Target: the flagellar assembly factor FliW from an unclassified Geomicrobium.

Target sequence: MKVSTKYFGEVESDLTEVIQFPYGLPGFEREKQFILLPFGADTDSPFHVLQSITRAEVAFIVADVFQFFPEYEVEISESDVLALELENEYRTALWGLITIKEPFADSTMNLVAPVVINVEKKLAKQSFKDHTTYTRKERLFRQVKEG

Starting design, an antibody Fv with each chain numbered sequentially from its first residue: VH: QVQLVQSGAEVKKPGSSVKVSCKASGGNFDAYSIGWVRQAPGQGLEWVGSVLPMNGVANYARKFQGRVTITADKSSNIAYMELTSLRFEDTAVYYCARLVRLKGLEHPLLGALYFVVWGQGTTVTVSS VL: QSALTQPPSASGSPGQSVTISCTGTYNDVGLVHSASWYQQHAGKVPKLMIFEVSKRASGVPDRFSGSKSGNTASLTVSGLQAEDEADYYCSSRVSRRNIYVFGGGTKLTVL

No measured affinity stood behind any statement about binding made here; the structures and the outcomes alike were computed, and both should be read as predictions.

### VH A31L + VL L31Y

The first mutant was built on the starting design, which served as the initial parent. VH A31, in CDR-H1, lay loosely beside target residues D42, D44, S45 and P46. VL L31, in CDR-L1, rested against the target's Y90. A31L + L31Y was expected to leave binding as it was, and the parent was retained. VH L31 still made only slight contact with the target's D44 and S45, while VL Y31 held no lasting contact. The added bulk in CDR-H1 probably gained little because it found no firm hydrophobic partner.

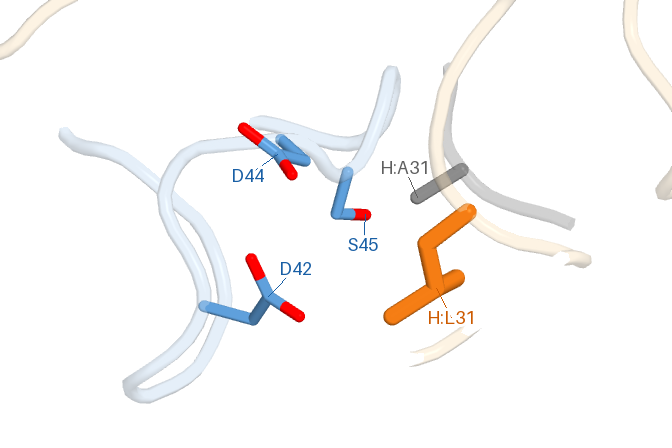
VH A31L beside target residues D42, D44 and S45, with the old side chain in gray, the new one in orange and the target in blue. Only one of the repeated predictions is pictured each time, with dashes for its possible hydrogen bonds; the text follows the consensus of the predictions, so the two can differ.

### VH N55K + VH L113M + VL L31N

VH N55, in CDR-H2, contacted the target's F68 and F141. VH L113, in CDR-H3, only grazed target residue Q67, and VL L31 again sat against Y90. On a quick pass, N55K + L113M + L31N seemed to help predicted binding, and this mutant became the parent. The side chain of VH K55 lay along the target's F68, F69 and L140 and hydrogen-bonded to the backbone of R139. VH M113 made fuller contact with Q67, and VL N31 kept its place on Y90. The pose also shifted: the backbones of VH M54 and A72 each gained a hydrogen bond to the target's R142, and VH H107 reached I19, whereas VH L109 lost I19 and I117. Lysine's length may have allowed the wider reach at position 55, but the gain could not be assigned to any one substitution.

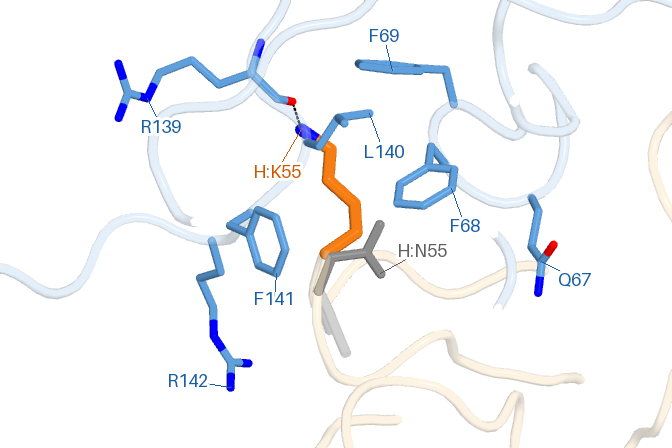
VH N55K with target residues Q67, F68, F69, R139, L140, F141 and R142.

### VH K55N + VL R97G

This mutant restored asparagine at VH 55, where K55 had held the contacts just described. It also replaced VL R97, in CDR-L3, which touched the target's F66, hydrogen-bonded through its side chain to the backbone of P70 and Y72, and formed a salt bridge with E73. Of K55N + R97G it was noted that predicted binding stayed put, so the parent was unchanged. VH N55 returned to the target's F68 and F141, and VL G97 merely brushed F66. In a shifted pose, the hydrogen bonds from VH M54 and A72 to R142 disappeared, while VH R101 contacted H48, VH K103 contacted T43, and the backbone of VH L109 hydrogen-bonded to W95. These new contacts may have offset the lost arginine interactions.

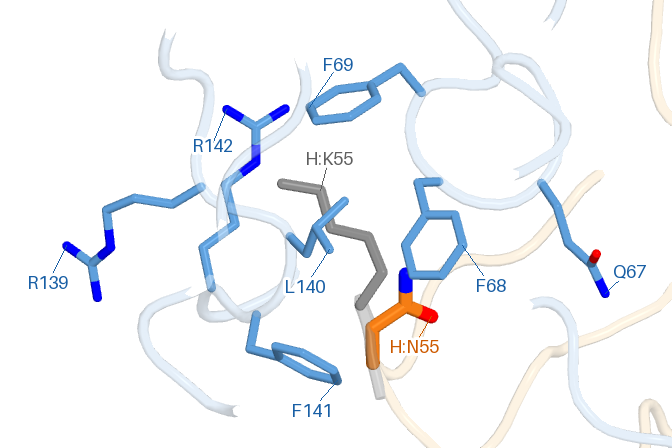
VH K55N with target residues Q67, F68, F69, R139, L140, F141 and R142.

### VH V57M + VH L110I + VH M113H

In the parent, VH V57 of CDR-H2 lay against the target's P70. In CDR-H3, VH L110 contacted V119 and VH M113 contacted Q67. V57M + L110I + M113H was expected to weaken binding severely, and the parent was kept. The model gave no trustworthy placement for this mutant, so no new contacts could be read. All three side chains had faced the target, but nothing in the prediction showed which substitution was to blame.

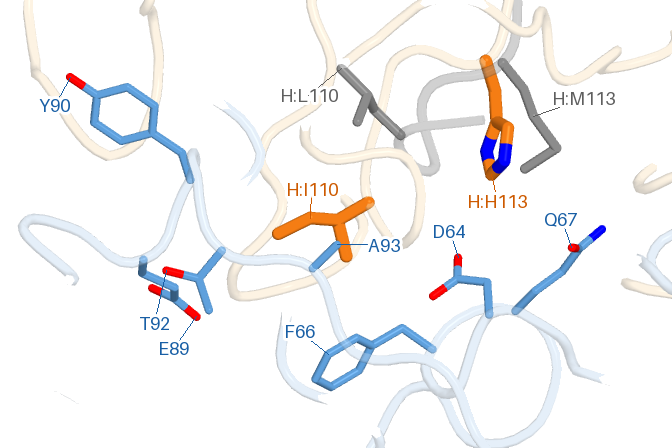
VH L110I and M113H, the mutant laid onto the earlier design's pose, with target residues D64, F66, Q67, E89, Y90, T92 and A93.

### VH S33N + VL R93Y

VH S33, in CDR-H1, hydrogen-bonded to the target's Q67, whereas VL R93, in CDR-L3, had no steady partner. On a quick pass, S33N + R93Y seemed to hurt predicted binding, and the parent stood. VH N33 and VL Y93 each made only marginal contact with Q67. The pose moved: VH L109 gained I117 and a backbone hydrogen bond to W95, and VL N98 reached F66. Against this, VH L52 left Q67, and VH R101 lost both its hydrogen bond to Q67 and its salt bridge with D64. The loss of polar contacts around Q67 was a plausible reason for the decline.

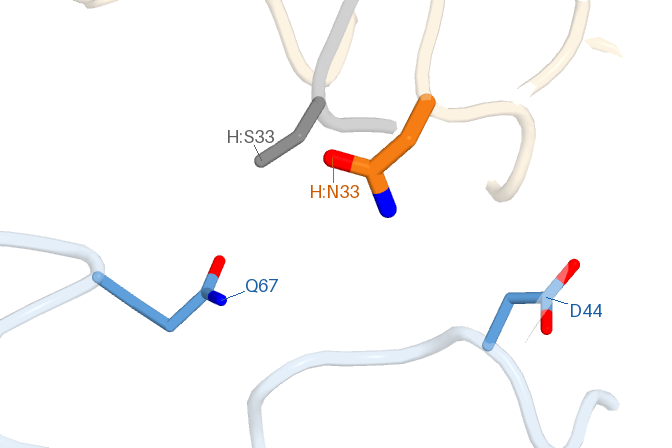
VH S33N with target residues D44 and Q67.

### VH N59W + VH L109V + VH L110M

VH N59, in CDR-H2, touched the target's P70. In CDR-H3, VH L109 lay among L36, L37 and H48, and VH L110 against V119. Of N59W + L109V + L110M it was noted that predicted binding went down sharply; the parent was not replaced. Again the model could not place the mutant reliably, and the new contacts remained unknown. Tryptophan is far larger than asparagine and may have crowded the site, though the two CDR-H3 substitutions could equally have mattered.

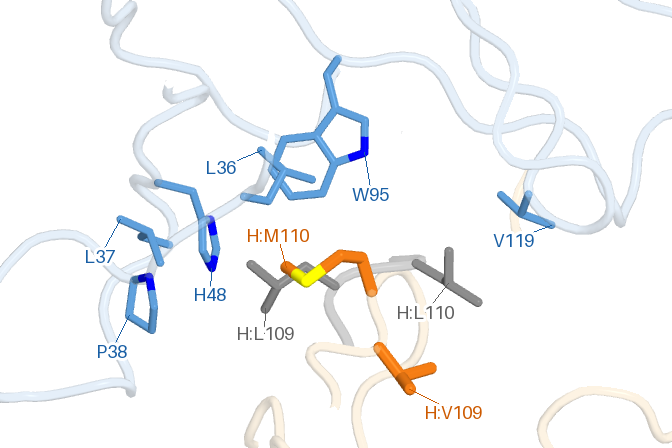
VH L109V and L110M, the mutant laid onto the earlier design's pose, with target residues L36, L37, P38, H48, W95 and V119.

### VH R98D + VL R96V + VL R97S

Three arginines were replaced together. VH R98, in CDR-H3, formed a salt bridge with the target's D44. In CDR-L3, VL R96 lay against F66 and L94 and paired with E89, while VL R97 contacted F66, paired with E73 and hydrogen-bonded to the backbone of P70 and Y72. R98D + R96V + R97S was expected to weaken binding drastically, and the parent was retained. No dependable pose emerged. The likely reason was electrostatic: positive charges facing acidic target residues were removed, and VH D98 would have set like charge against D44. Because R97G had been tolerated earlier, the loss of R97 alone was a less convincing explanation.

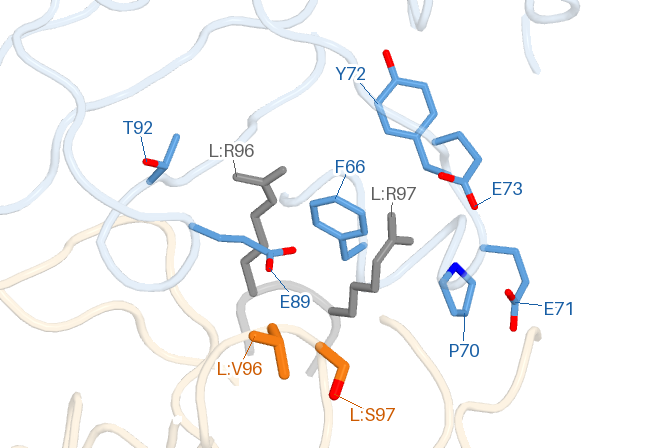
VL R96V and R97S, the mutant laid onto the earlier design's pose, with target residues F66, P70, E71, Y72, E73, E89 and T92.

### VH P108L + VH L109M

Both positions lie in CDR-H3. VH P108 contacted the target's E17, and VH L109 contacted L36, L37 and H48. On a quick pass, P108L + L109M seemed to help predicted binding, and the mutant became the new parent. VH L108 took over L36 and H48, while VH M109 settled against I19, I117 and V119 and hydrogen-bonded to W95 through its backbone. VH R101 exchanged its salt bridge with D64 for contact with P46 and a side-chain hydrogen bond to the backbone of D44. VH L105 gained E17, and VH H107 lost I19. The pair probably helped by covering more of the target's hydrophobic surface, although their contributions were not separated.

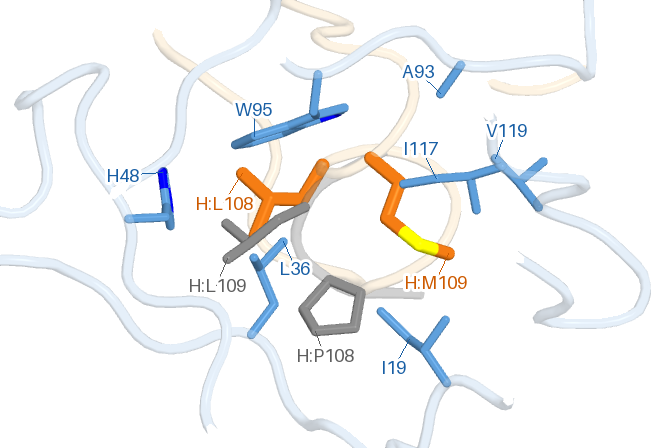
VH P108L and L109M with target residues I19, L36, H48, A93, W95, I117 and V119.

### VH K55N + VL H33Y

VH K55 contacted the target's F68 and L140, and its side chain hydrogen-bonded to the backbone of R139. VL H33, in CDR-L1, contacted R91 and hydrogen-bonded to it. Of K55N + H33Y it was noted that predicted binding went up, and the mutant was carried forward as the parent. The side chain of VH N55 hydrogen-bonded to the backbone of Q67 and lay against F68 and F141; VL Y33 covered R91 and V119. VH E106 gained K122, while VH L52 lost Q67 and F68, and VH N59 lost P70. Tyrosine's larger aromatic ring may have accounted for the added V119 contact. The earlier K55N mutant had been neutral, which hinted at a role for H33Y without isolating it.

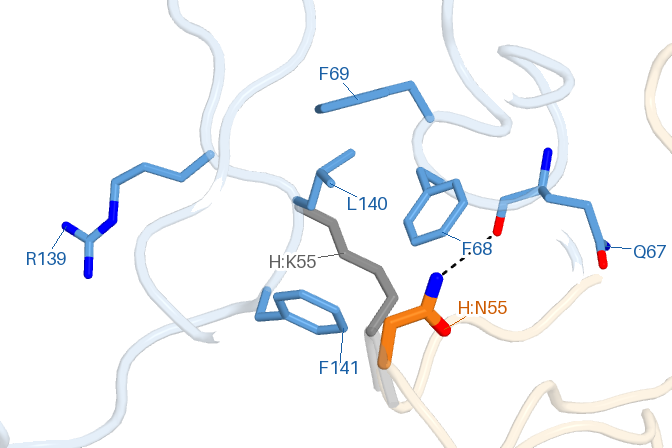
VH K55N with target residues Q67, F68, F69, R139, L140 and F141.

### VH Y32S + VH L52S + VL R96W

VH Y32, in CDR-H1, had no steady target contact in this parent, and VH L52, in CDR-H2, only skimmed the target's P46 and Q67. VL R96 contacted F66 and L94 and formed a salt bridge with E89. Y32S + L52S + R96W was expected to weaken binding greatly, and the parent remained in place. The mutant had no reliable predicted pose. Tryptophan carries no charge and could not have preserved the pairing with E89, a probable part of the loss.

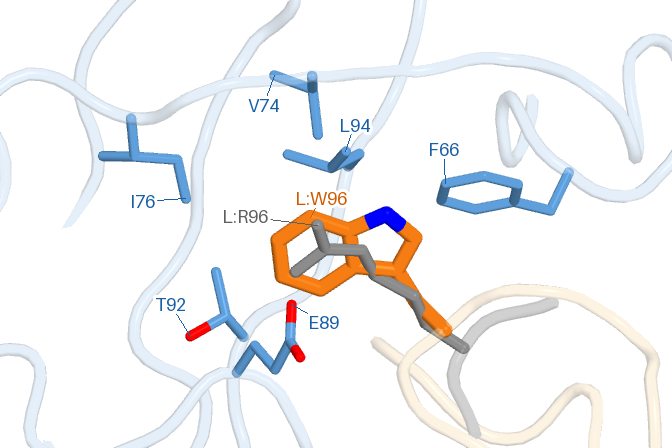
VL R96W with target residues F66, V74, I76, E89, T92 and L94.

### VH G56A + VH L108I

VH G56, in CDR-H2, had no steady partner on the target, while VH L108 contacted L36 and H48. On a quick pass, G56A + L108I seemed to hurt predicted binding, and the parent was kept. VH A56 just reached R142, and VH I108 kept H48 but lost L36. Elsewhere, VH N59 regained P70 and VL Y33 gained Y90, but VL D28 came close to the like-charged E89. VH N55 lost its hydrogen bond to the backbone of Q67, VH V57 lost F68, and VH L105 lost I19. Isoleucine's different branching may have suited the L36 site less well than leucine's.

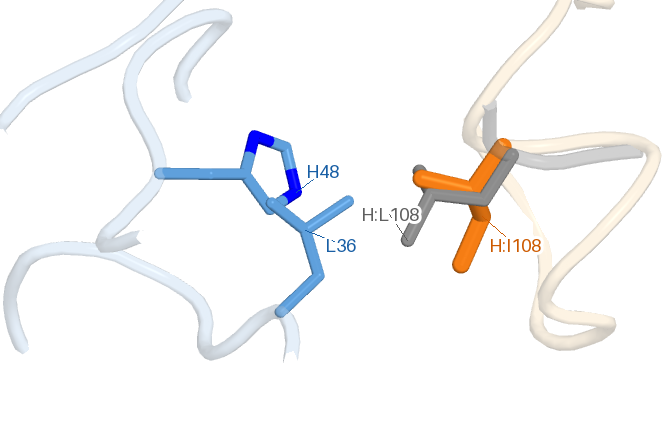
VH L108I with target residues L36 and H48.

### VH L108W + VH L110F + VL R96Q

VH L108 contacted the target's L36 and H48, VH L110 contacted R91 and V119, and VL R96 combined contact with F66 and L94 with its salt bridge to E89. Of L108W + L110F + R96Q it was noted that predicted binding went down by a wide margin; the parent stood. VH W108 kept both its partners, and VH F110 kept only V119. VL Q96 touched F66 and hydrogen-bonded to T92 and the backbone of E89. VH S33 and L52 regained Q67, and L52 also F68, but VH N28, N55 and R101 lost hydrogen bonds to D42, Q67 and D44 respectively. Neutral glutamine could not replace the salt bridge, which may have contributed to the fall.

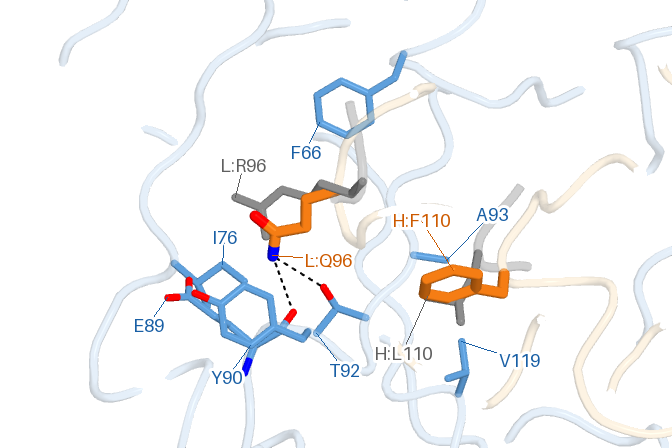
VH L110F and VL R96Q with target residues F66, I76, E89, Y90, T92, A93 and V119.

### VH E106T + VH L110F

VH E106, in CDR-H3, contacted the target's V119 and K122 and formed a salt bridge with K122. VH L110 again lay against R91 and V119. E106T + L110F was expected to weaken binding severely, and the parent was unchanged. VH T106 turned to E17, and VH F110 retained V119 but not R91. New contacts formed from VL Y33 to E120, VL S95 to the backbone of Y90, and VL R96 to I76. VH N28, N55 and L105 lost D42, Q67 and I19. Uncharged threonine could not pair with K122, a likely contributor alongside the change at 110.

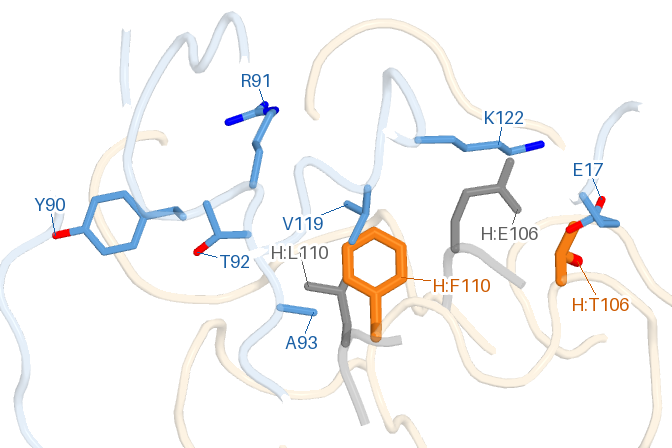
VH E106T and L110F with target residues E17, Y90, R91, T92, A93, V119 and K122.

### VH G56L + VL D28E

VH G56 had no steady target contact, and VL D28, in CDR-L1, only skirted the target's Y90. On a quick pass, G56L + D28E seemed binding-neutral in the prediction, and the parent was retained. Neither VH L56 nor VL E28 found a steady partner. Both positions appeared to lie outside the working interface, and D28E preserved the negative charge.

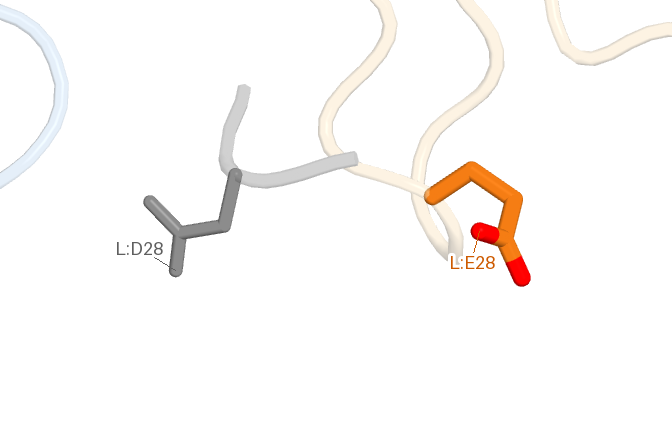
VL D28E, the old binder laid onto the new pose, with no target residue close enough to be drawn.

### VH L108P + VL Y33N

VH L108 held the target's L36 and H48, and VL Y33 held R91 and V119. Of L108P + Y33N it was noted that predicted binding went down steeply, and the parent was kept. VH P108 made no steady contact, and VL N33 made only a glancing one with E120. VH N28, R101 and L105 also lost D42, P46 and E17. The loss of hydrophobic and aromatic surface at both sites probably explained the result, without apportioning it.

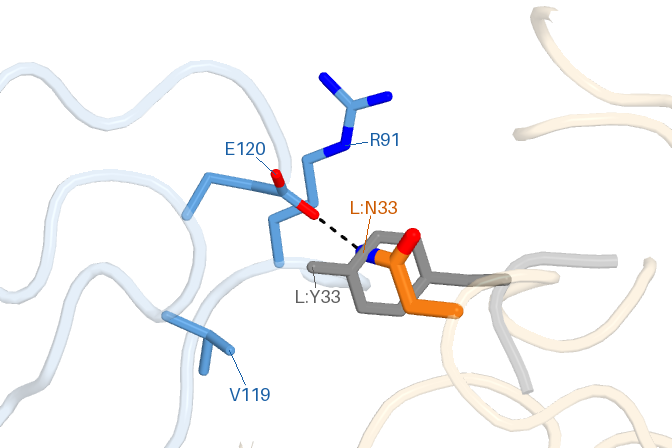
VL Y33N with target residues R91, V119 and E120.

### VH N28G + VH L105Y

VH N28, in CDR-H1, contacted the target's D42 and hydrogen-bonded to it. VH L105, in CDR-H3, lay among E17, I19, L36 and K122. N28G + L105Y was expected to weaken binding markedly, and the parent was not replaced. VH G28 scarcely met D42, and VH Y105 had no steady contact. VH E106 also lost V119 and its salt bridge with K122. Glycine has no side chain with which to restore the bond to D42, and the bulkier, more polar tyrosine evidently did not fill leucine's place.

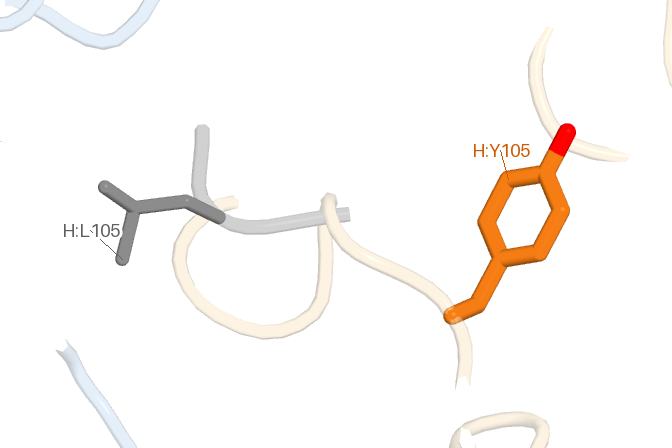
VH L105Y, the old binder laid onto the new pose, with no target residue close enough to be drawn.

### The best design and what the target favored

The overall best was the K55N + H33Y mutant, predicted to bind far better than the starting design. It differed from the start by VH P108L, L109M and L113M and by VL L31N and H33Y; VH 55 was again asparagine.

Final design: VH: QVQLVQSGAEVKKPGSSVKVSCKASGGNFDAYSIGWVRQAPGQGLEWVGSVLPMNGVANYARKFQGRVTITADKSSNIAYMELTSLRFEDTAVYYCARLVRLKGLEHLMLGAMYFVVWGQGTTVTVSS VL: QSALTQPPSASGSPGQSVTISCTGTYNDVGNVYSASWYQQHAGKVPKLMIFEVSKRASGVPDRFSGSKSGNTASLTVSGLQAEDEADYYCSSRVSRRNIYVFGGGTKLTVL

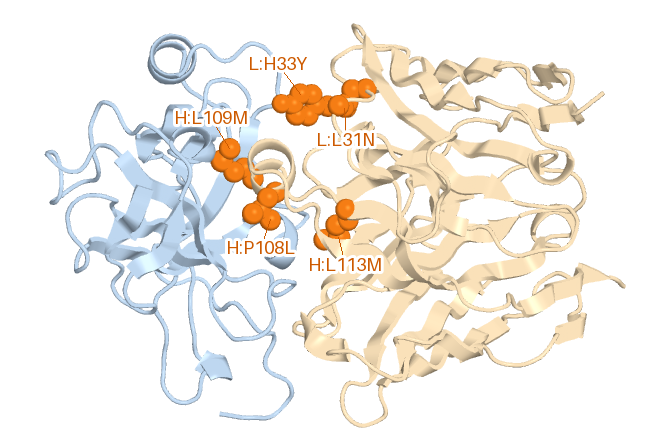
The whole final complex, with the target in pale blue, the binder in pale orange and the side chains that differ from the start as orange spheres.

The predictions favored a hydrophobic CDR-H3 on this target. Leucine at VH 108 suited L36 and H48 better than the isoleucine, tryptophan or proline mutants did, and methionine at VH 109 served I19, I117 and V119. Leucine was also best kept at VH 105 and 110; isoleucine, methionine and phenylalanine at 110 all appeared in much weaker mutants, though never alone.

Charge had to be matched to the target. VH R98 faced D44, VH E106 faced K122 and VL R96 faced E89, and every mutant that removed one of these charges was predicted to be far worse, always with other changes present. VL R97 paired with E73 but seemed more dispensable, since its glycine mutant was neutral. At VL 33, an aromatic tyrosine over R91 and V119 was favored over histidine or asparagine. Small polar side chains suited VH 28, beside D42, and VH 55, beside Q67 and F68, although lysine at 55 was also tolerated.

VH 56 and VL 28 offered little leverage. The predictions therefore advised against altering the charged contacts, adding polarity or misplaced bulk to the CDR-H3 leucines, or crediting any single substitution before it had been tested alone.